User: The target is a glyoxalase/fosfomycin resistance/dioxygenase domain-containing protein from Bacteroidota: MGFKLNPGNNVYIMLQPDTRKETKQLFDALAKGGVVEQDLQDMFWGDYYGSCKDKFGVQWMFNCTEKK

The starting antibody Fv, numbered sequentially along each chain, is: VH: EVQLVESGGGLVQPGGSLRLSCAASGFSSLIIFMNWVRQAPGKGLEWVSYIDSIGGRTYYADSVKGRFTISRDNAKNSLYLQMNSLRAEDTAVYYCARLEYDPPNGGITAHWGQGTLVTVSS VL: DIQLTQSPSSLSASVGDRVTITCQASQDIGSLLNWYQQKPGKAPKLLIYDASKLQTGVPSRFSGSGSGTDFTFTISSLQPEDIATYYCQQMSSDRTVTFGGGTKVEIK

A model of the two together, with the target as the first chain:
Amino acid sequence: MGFKLNPGNNVYIMLQPDTRKETKQLFDALAKGGVVEQDLQDMFWGDYYGSCKDKFGVQWMFNCTEKK
Amino acid sequence: EVQLVESGGGLVQPGGSLRLSCAASGFSSLIIFMNWVRQAPGKGLEWVSYIDSIGGRTYYADSVKGRFTISRDNAKNSLYLQMNSLRAEDTAVYYCARLEYDPPNGGITAHWGQGTLVTVSS
Amino acid sequence: DIQLTQSPSSLSASVGDRVTITCQASQDIGSLLNWYQQKPGKAPKLLIYDASKLQTGVPSRFSGSGSGTDFTFTISSLQPEDIATYYCQQMSSDRTVTFGGGTKVEIK
Repeated sequence: MGFKLNPGNNVYIMLQPDTRKETKQLFDALAKGGVVEQDLQDMFWGDYYGSCKDKFGVQWMFNCTEKK
Repeated sequence: EVQLVESGGGLVQPGGSLRLSCAASGFSSLIIFMNWVRQAPGKGLEWVSYIDSIGGRTYYADSVKGRFTISRDNAKNSLYLQMNSLRAEDTAVYYCARLEYDPPNGGITAHWGQGTLVTVSS
Repeated sequence: DIQLTQSPSSLSASVGDRVTITCQASQDIGSLLNWYQQKPGKAPKLLIYDASKLQTGVPSRFSGSGSGTDFTFTISSLQPEDIATYYCQQMSSDRTVTFGGGTKVEIK
């Protein structure tokens, strides 16, 4: 069974991996063939965050609380 | 457009309790930080607490830890501050402030209510 | 806790003057500093975020700069409607929030 999202720009699936390493690995895998919207970086709210659109048009955001 | 309206302020005796509400209208962002910020008469801004939309995580200034509890009701689009064991130094105008991060546009916006006065006095 | 020290605590300037306000953090906060304007009897309004980024709808005469511990807020040409108290504010990686003591700007 396939999962489909509406193609707007206001719906994201959020992933919250426990580590920065896992966050990076998943982010890079999902962004492959897609578009990086925000590079993974430390944000003003203290978390390691990034967003991308995968090759199928699904919008993803990642927020990881592990500090450097 | 987001509009914020605080309510629940008033006069209360030391040791008393009060619950502040902040009703929001409108929706504009996927990542939201809902804050309470207070300002004592003639003084500067002092952050009290926030709750995020990421996991509902709550954070408090040391001056209010253990006495104040922030919460939200997403169905009502509302923010609350339960204030217990109130002290004279808690006298202030309490503002609700909503900080929004918009991933598609990469921008930050902030919305503030008009404030509600809390007076703690015998 | 991260402390923010604003200077000066107050200033008077003429319409058209360049106004400069500084904010010093007690430890390195990168660019995680915001600037707010509060007019008498009103709620604060965000002007600058992430040290230097102008909030939508804010006039271009307002600007911010700095990183680490030393930050500057500038009004390039003071206008009568800019009479207010200005606050720096940080939101640290420990999820605490701190405001500076404020700078009251008046027209002389």

Model: Every structure and binding effect described here is computed rather than measured.

User: What does VH p.Gly55Leu do?

Model: It ranks better and becomes the baseline. Gly55, in CDR-H2, makes no lasting contact, whereas leucine grazes target Gln16 and Thr65. It may add a little buried surface, though such light contact is a thin explanation.

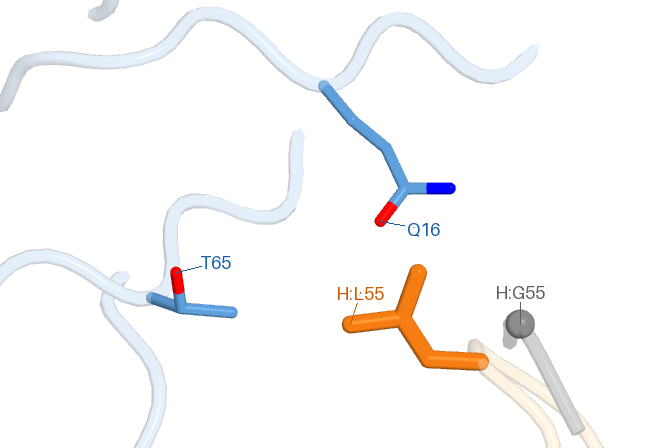
VH p.Gly55Leu beside target Gln16 and Thr65, with the old side chain gray, the new one orange and target residues blue. The close-ups each come from a single predicted structure, whose polar contacts are dashed; the text goes by what most predictions agree on, which may be fewer bonds.

User: What about VH p.Leu55Val, p.Tyr101Ser and p.Ile108Pro with VL p.Arg95Lys?

Model: Predicted affinity is far lower, and no reliable pose emerges. In the baseline's CDR-H3, Tyr101 hydrogen-bonds to target Gln38 and lies against Met43, Trp45 and Tyr49, while Ile108 meets target Phe44. VL Arg95 forms a salt bridge with target Asp47. Losing the aromatic ring could be costly, but no substitution is tested alone.

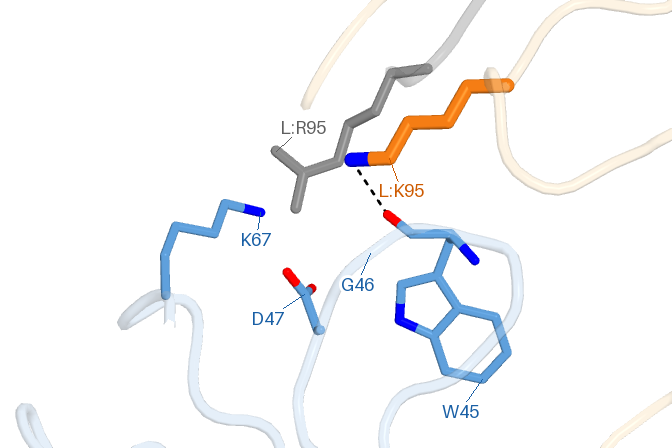
VL p.Arg95Lys with target Trp45, Gly46, Asp47 and Lys67.

User: And VH p.Ile54Gly, p.Leu55Asp, p.Arg57Ser and p.Tyr101Phe?

Model: This mutant is predicted to bind worse. CDR-H2 gives up Ile54's packing on target Trp45 and Asn63, Leu55's light touch and Arg57's salt bridge to target Asp47. The pose shifts, and Phe101, lacking the hydroxyl that bonded to Gln38, settles against target Met14, Tyr49, Met61 and Asn63. The stripped CDR-H2 is a plausible cause.

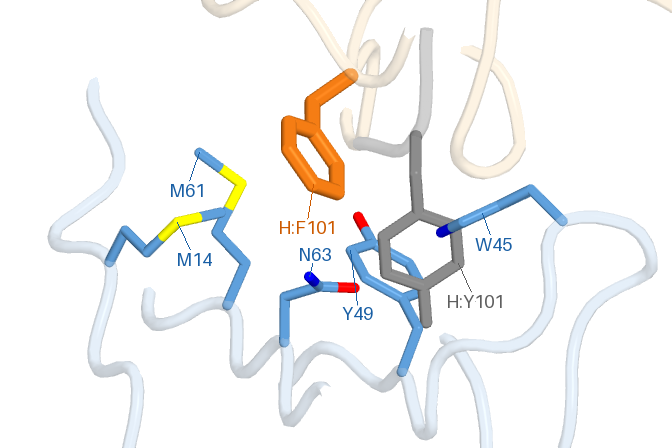
VH p.Tyr101Phe with target Met14, Trp45, Tyr49, Met61 and Asn63, the old binder overlaid on the new pose.

User: How do VH p.Ile31Val, p.Leu55Phe, p.Arg57Pro and p.Leu99Arg fare?

Model: They rank far worse, with no trustworthy placement on the target. Ile31, in CDR-H1, normally nestles against target Trp45, Tyr49 and Met61, and Leu99 against Phe44. Putting a charge at that nonpolar contact while removing Arg57's salt bridge may be too much.

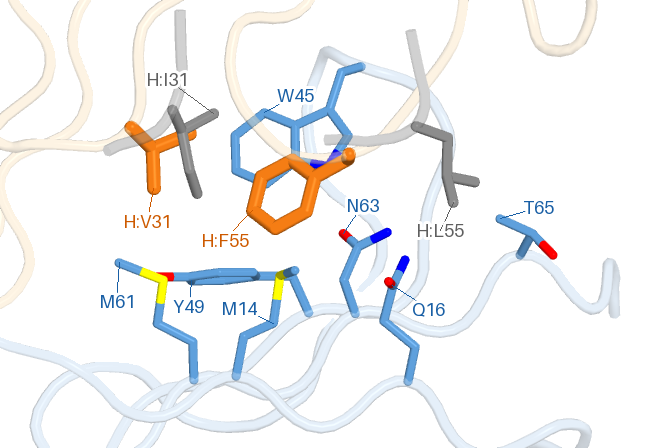
VH p.Leu55Phe and p.Ile31Val with target residues including Gln16, Trp45, Tyr49, Met61 and Thr65.

User: What happens with VL p.Arg95Ile alone?

Model: The predicted effect is positive, and this is the new baseline. Arg95, in CDR-L3, pairs with target Asp47 and hydrogen-bonds to the backbone of Trp45 and Gly46, but also sits near the positive Lys67. Isoleucine only brushes target Phe44. Elsewhere, VH Ile31 gains target Met14 and VH Leu99 loses Phe44. Relief from charge repulsion may offset the lost bonds, though the contacts do not settle it.

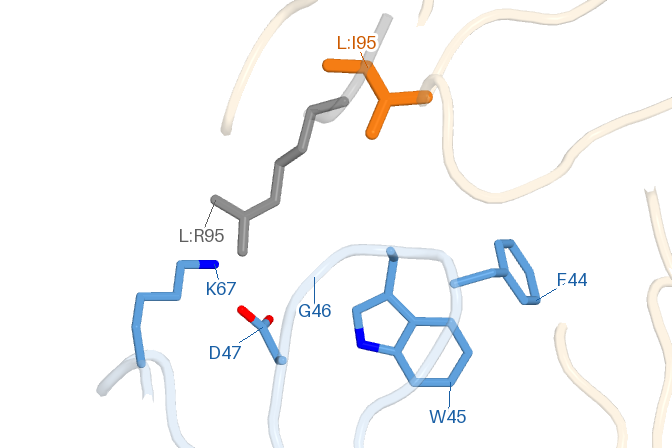
VL p.Arg95Ile with target Phe44, Trp45, Gly46, Asp47 and Lys67.

User: What of VH p.Ser29Gly, p.Ile31Thr, p.Leu55Ile and p.Pro103Lys?

Model: Together they are predicted to diminish binding sharply, leaving the pose uncertain. In the baseline, Ser29 hydrogen-bonds to the backbone of target Asn10 and Tyr12, and Pro103 rests on Tyr12. Both supports change just as position 31 becomes more polar in its hydrophobic niche, so the blame may be shared.

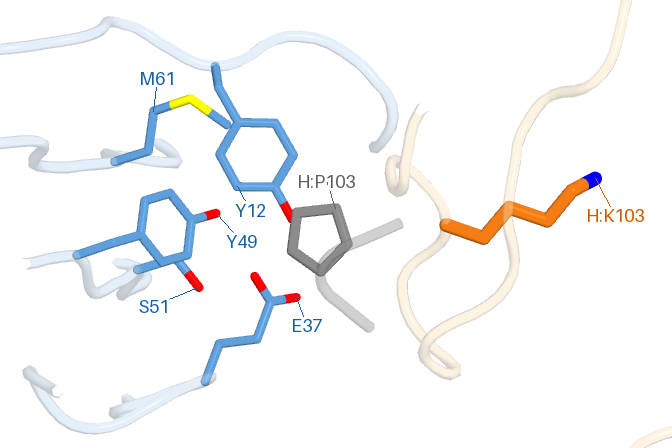
VH p.Pro103Lys with target Tyr12, Glu37, Tyr49, Ser51 and Met61, overlaid on the earlier pose.

User: And VH p.Ser29Leu, p.Ile31Arg, p.Ile54Arg and p.Pro103Asn?

Model: The mutant ranks far worse and cannot be placed reliably. Both isoleucines lie against target Trp45, and long, charged arginines probably suit that surface poorly. The Ser29 and Pro103 contacts with target Tyr12 are also at stake.

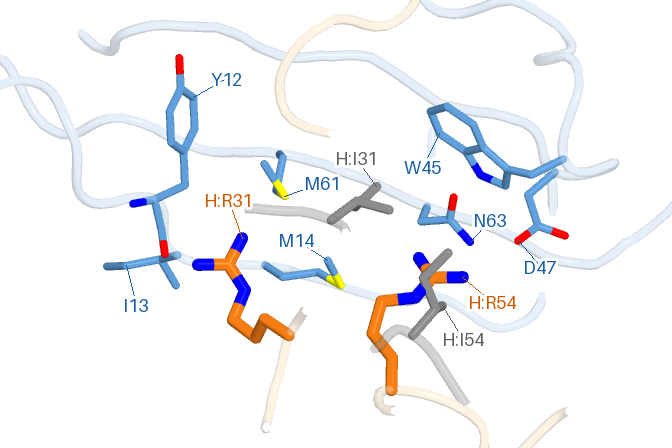
VH p.Ile31Arg and p.Ile54Arg with target residues including Met14, Trp45, Met61 and Asn63, overlaid on the earlier pose.

User: How about VH p.Leu30Ser, p.Ile31Thr and p.Ile54Met with VL p.Ser93Asn?

Model: Predicted affinity falls steeply, with no dependable pose. VH Leu30 covers target Tyr12 in the baseline, while VL Ser93 only skims Phe44. Making both VH 30 and 31 small and polar likely weakens CDR-H1's hydrophobic contact, though the other substitutions may contribute.

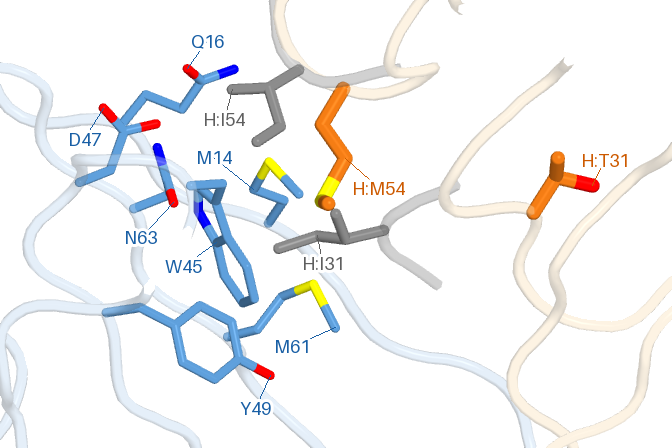
VH p.Ile54Met and p.Ile31Thr with target residues including Met14, Trp45, Tyr49 and Asn63, overlaid on the earlier pose.

User: What do VH p.Leu55Pro and p.Arg57Phe do with VL p.Leu32Pro and p.Ile95Val?

Model: The predicted effect is strongly negative, and the pose is unresolved. Phenylalanine cannot replace VH Arg57's salt bridge to target Asp47. The prolines may also distort their loops, including CDR-L1, where Leu32 leans on target Phe44.

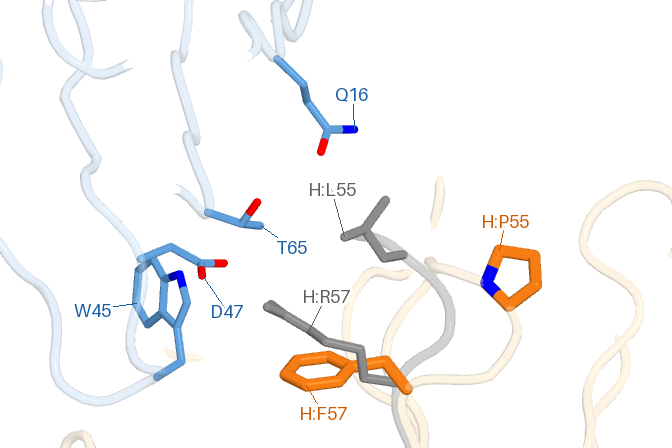
VH p.Arg57Phe and p.Leu55Pro with target Gln16, Trp45, Asp47 and Thr65, overlaid on the earlier pose.

User: What about just VH p.Ser29Arg?

Model: It is predicted to bind far worse. Serine bonds to the backbone of target Asn10 and Tyr12 and fits against Val11 and Tyr12, whereas arginine holds no stable contact. It may be too bulky to sit so close to the target backbone.

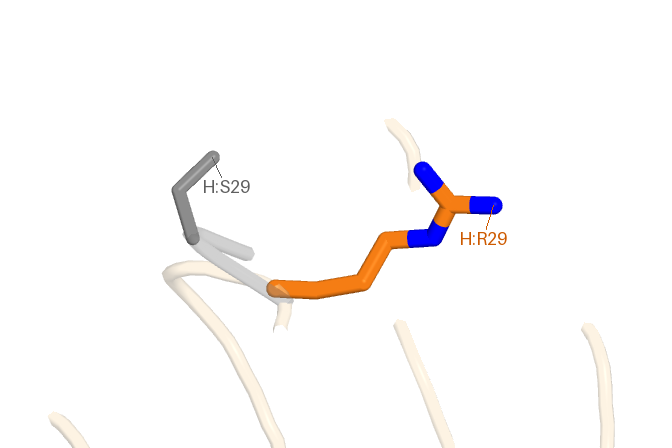
VH p.Ser29Arg, with the old binder overlaid on the new pose and no target residue near enough to draw.

User: And VH p.Ile54Leu with VL p.Ile29Phe, p.Gly30Val and p.Ile95Arg?

Model: This combination is predicted to boost binding and becomes the baseline. VH Leu54 keeps target Trp45 and Asn63 and adds Met14. VL Val30 reaches target Asp42 and Met43, which glycine did not, while VL 29 stays out of contact. The restored Arg95 regains target Asp47 and the Trp45 backbone, still near Lys67, and VL Ser93 gains a backbone hydrogen bond with target Phe44. Broader packing may explain the gain, but no single substitution can be credited.

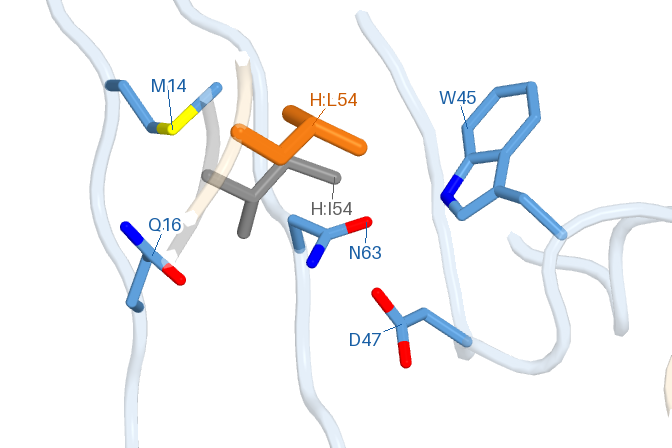
VH p.Ile54Leu with target Met14, Gln16, Trp45, Asp47 and Asn63.

User: What does VH p.Ser29Pro do?

Model: It ranks worse. In this baseline Ser29 no longer touches the target consistently, nor does proline, and the only contact lost is between VL Arg95 and target Gly46. That explains little; proline may strain CDR-H1.

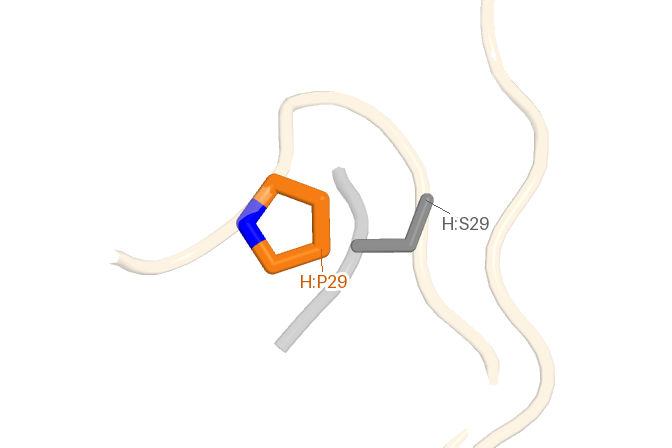
VH p.Ser29Pro, with no target residue near enough to draw.

User: How do VH p.Ser53Asn, p.Tyr101Phe and p.Gly107Lys fare with VL p.Asp94Leu?

Model: Predicted affinity is about the same, so the baseline stays. Phe101 loses the hydrogen bond to target Gln38 and contact with Phe44 but keeps Met43, Trp45 and Tyr49. The other positions make no lasting contact before or after. This suggests the ring matters more than its hydroxyl.

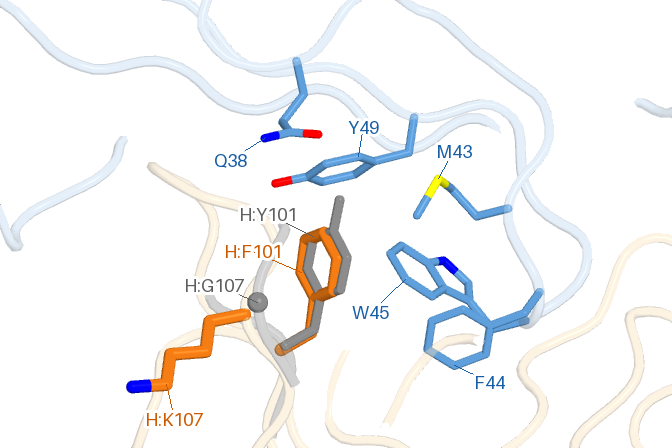
VH p.Tyr101Phe and p.Gly107Lys with target Gln38, Met43, Phe44, Trp45 and Tyr49.

User: And VL p.Leu32Phe?

Model: The predicted effect is negative. Both side chains meet target Phe44, and VL Ser31 now joins in, but VL Val30 loses target Met43 and VL Arg95 loses Gly46. The larger ring may nudge its neighbors out of place.

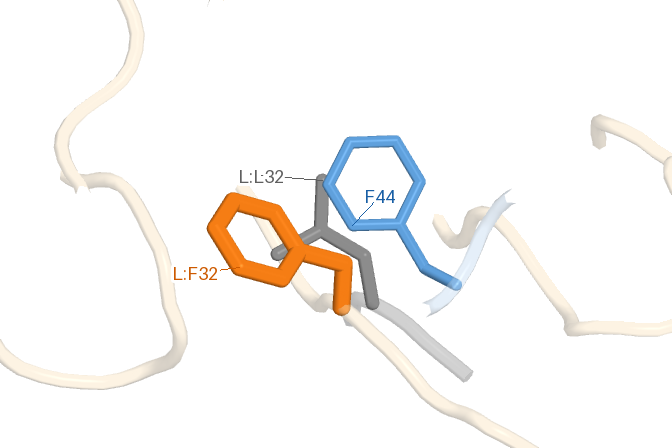
VL p.Leu32Phe beside target Phe44.

User: What about VH p.Phe33Leu?

Model: It is predicted to bind worse. Leucine still touches target Phe44 and Trp45, and VL Ser31 gains Phe44. However, VH Leu54 loses target Asn63, VL Val30 loses Met43, and VL Ser93 loses its backbone bond. Phenylalanine's broad face probably seats the two target rings better.

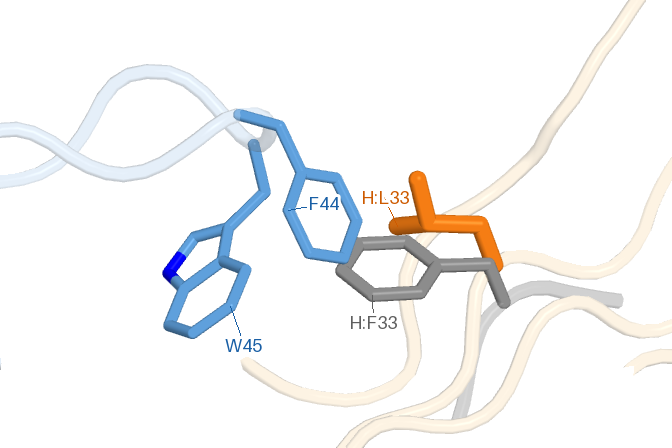
VH p.Phe33Leu beside target Phe44 and Trp45.

User: Which design is best overall?

Model: The one carrying VH p.Ile54Leu and p.Gly55Leu with VL p.Ile29Phe and p.Gly30Val, with VL 95 back at arginine. It ranks far better than the start, and its interface is predicted with confidence.

Its sequence is: VH: EVQLVESGGGLVQPGGSLRLSCAASGFSSLIIFMNWVRQAPGKGLEWVSYIDSLLGRTYYADSVKGRFTISRDNAKNSLYLQMNSLRAEDTAVYYCARLEYDPPNGGITAHWGQGTLVTVSS VL: DIQLTQSPSSLSASVGDRVTITCQASQDFVSLLNWYQQKPGKAPKLLIYDASKLQTGVPSRFSGSGSGTDFTFTISSLQPEDIATYYCQQMSSDRTVTFGGGTKVEIK

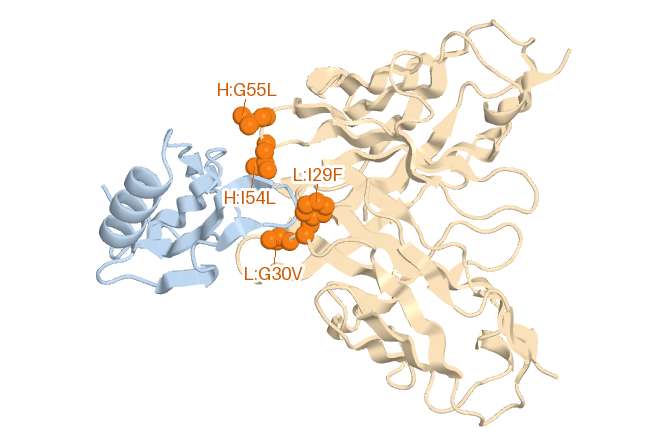
The final complex, with the target pale blue, the binder pale orange and side chains that differ from the start as orange spheres.

User: What does this target want from a binder?

Model: The predictions favor a close hydrophobic fit around target Phe44 and Trp45, with aromatic rings at VH 33 and 101 and aliphatic side chains at VH 31, 54, 99 and 108 and VL 32 and 91. Size matters too: phenylalanine beats leucine at VH 33, and the reverse holds at VL 32. VH Leu30, Pro103 and Pro104 cover target Tyr12, while VH Leu55 and VL Val30 extend the edges.

Target Asp47 pairs with VH Arg57 and VL Arg95, though the latter appears dispensable. The predictions argue against arginine or proline at VH 29. They also disfavor polar or charged residues in the hydrophobic core and the loss of VH Arg57, although that evidence comes only from combined substitutions.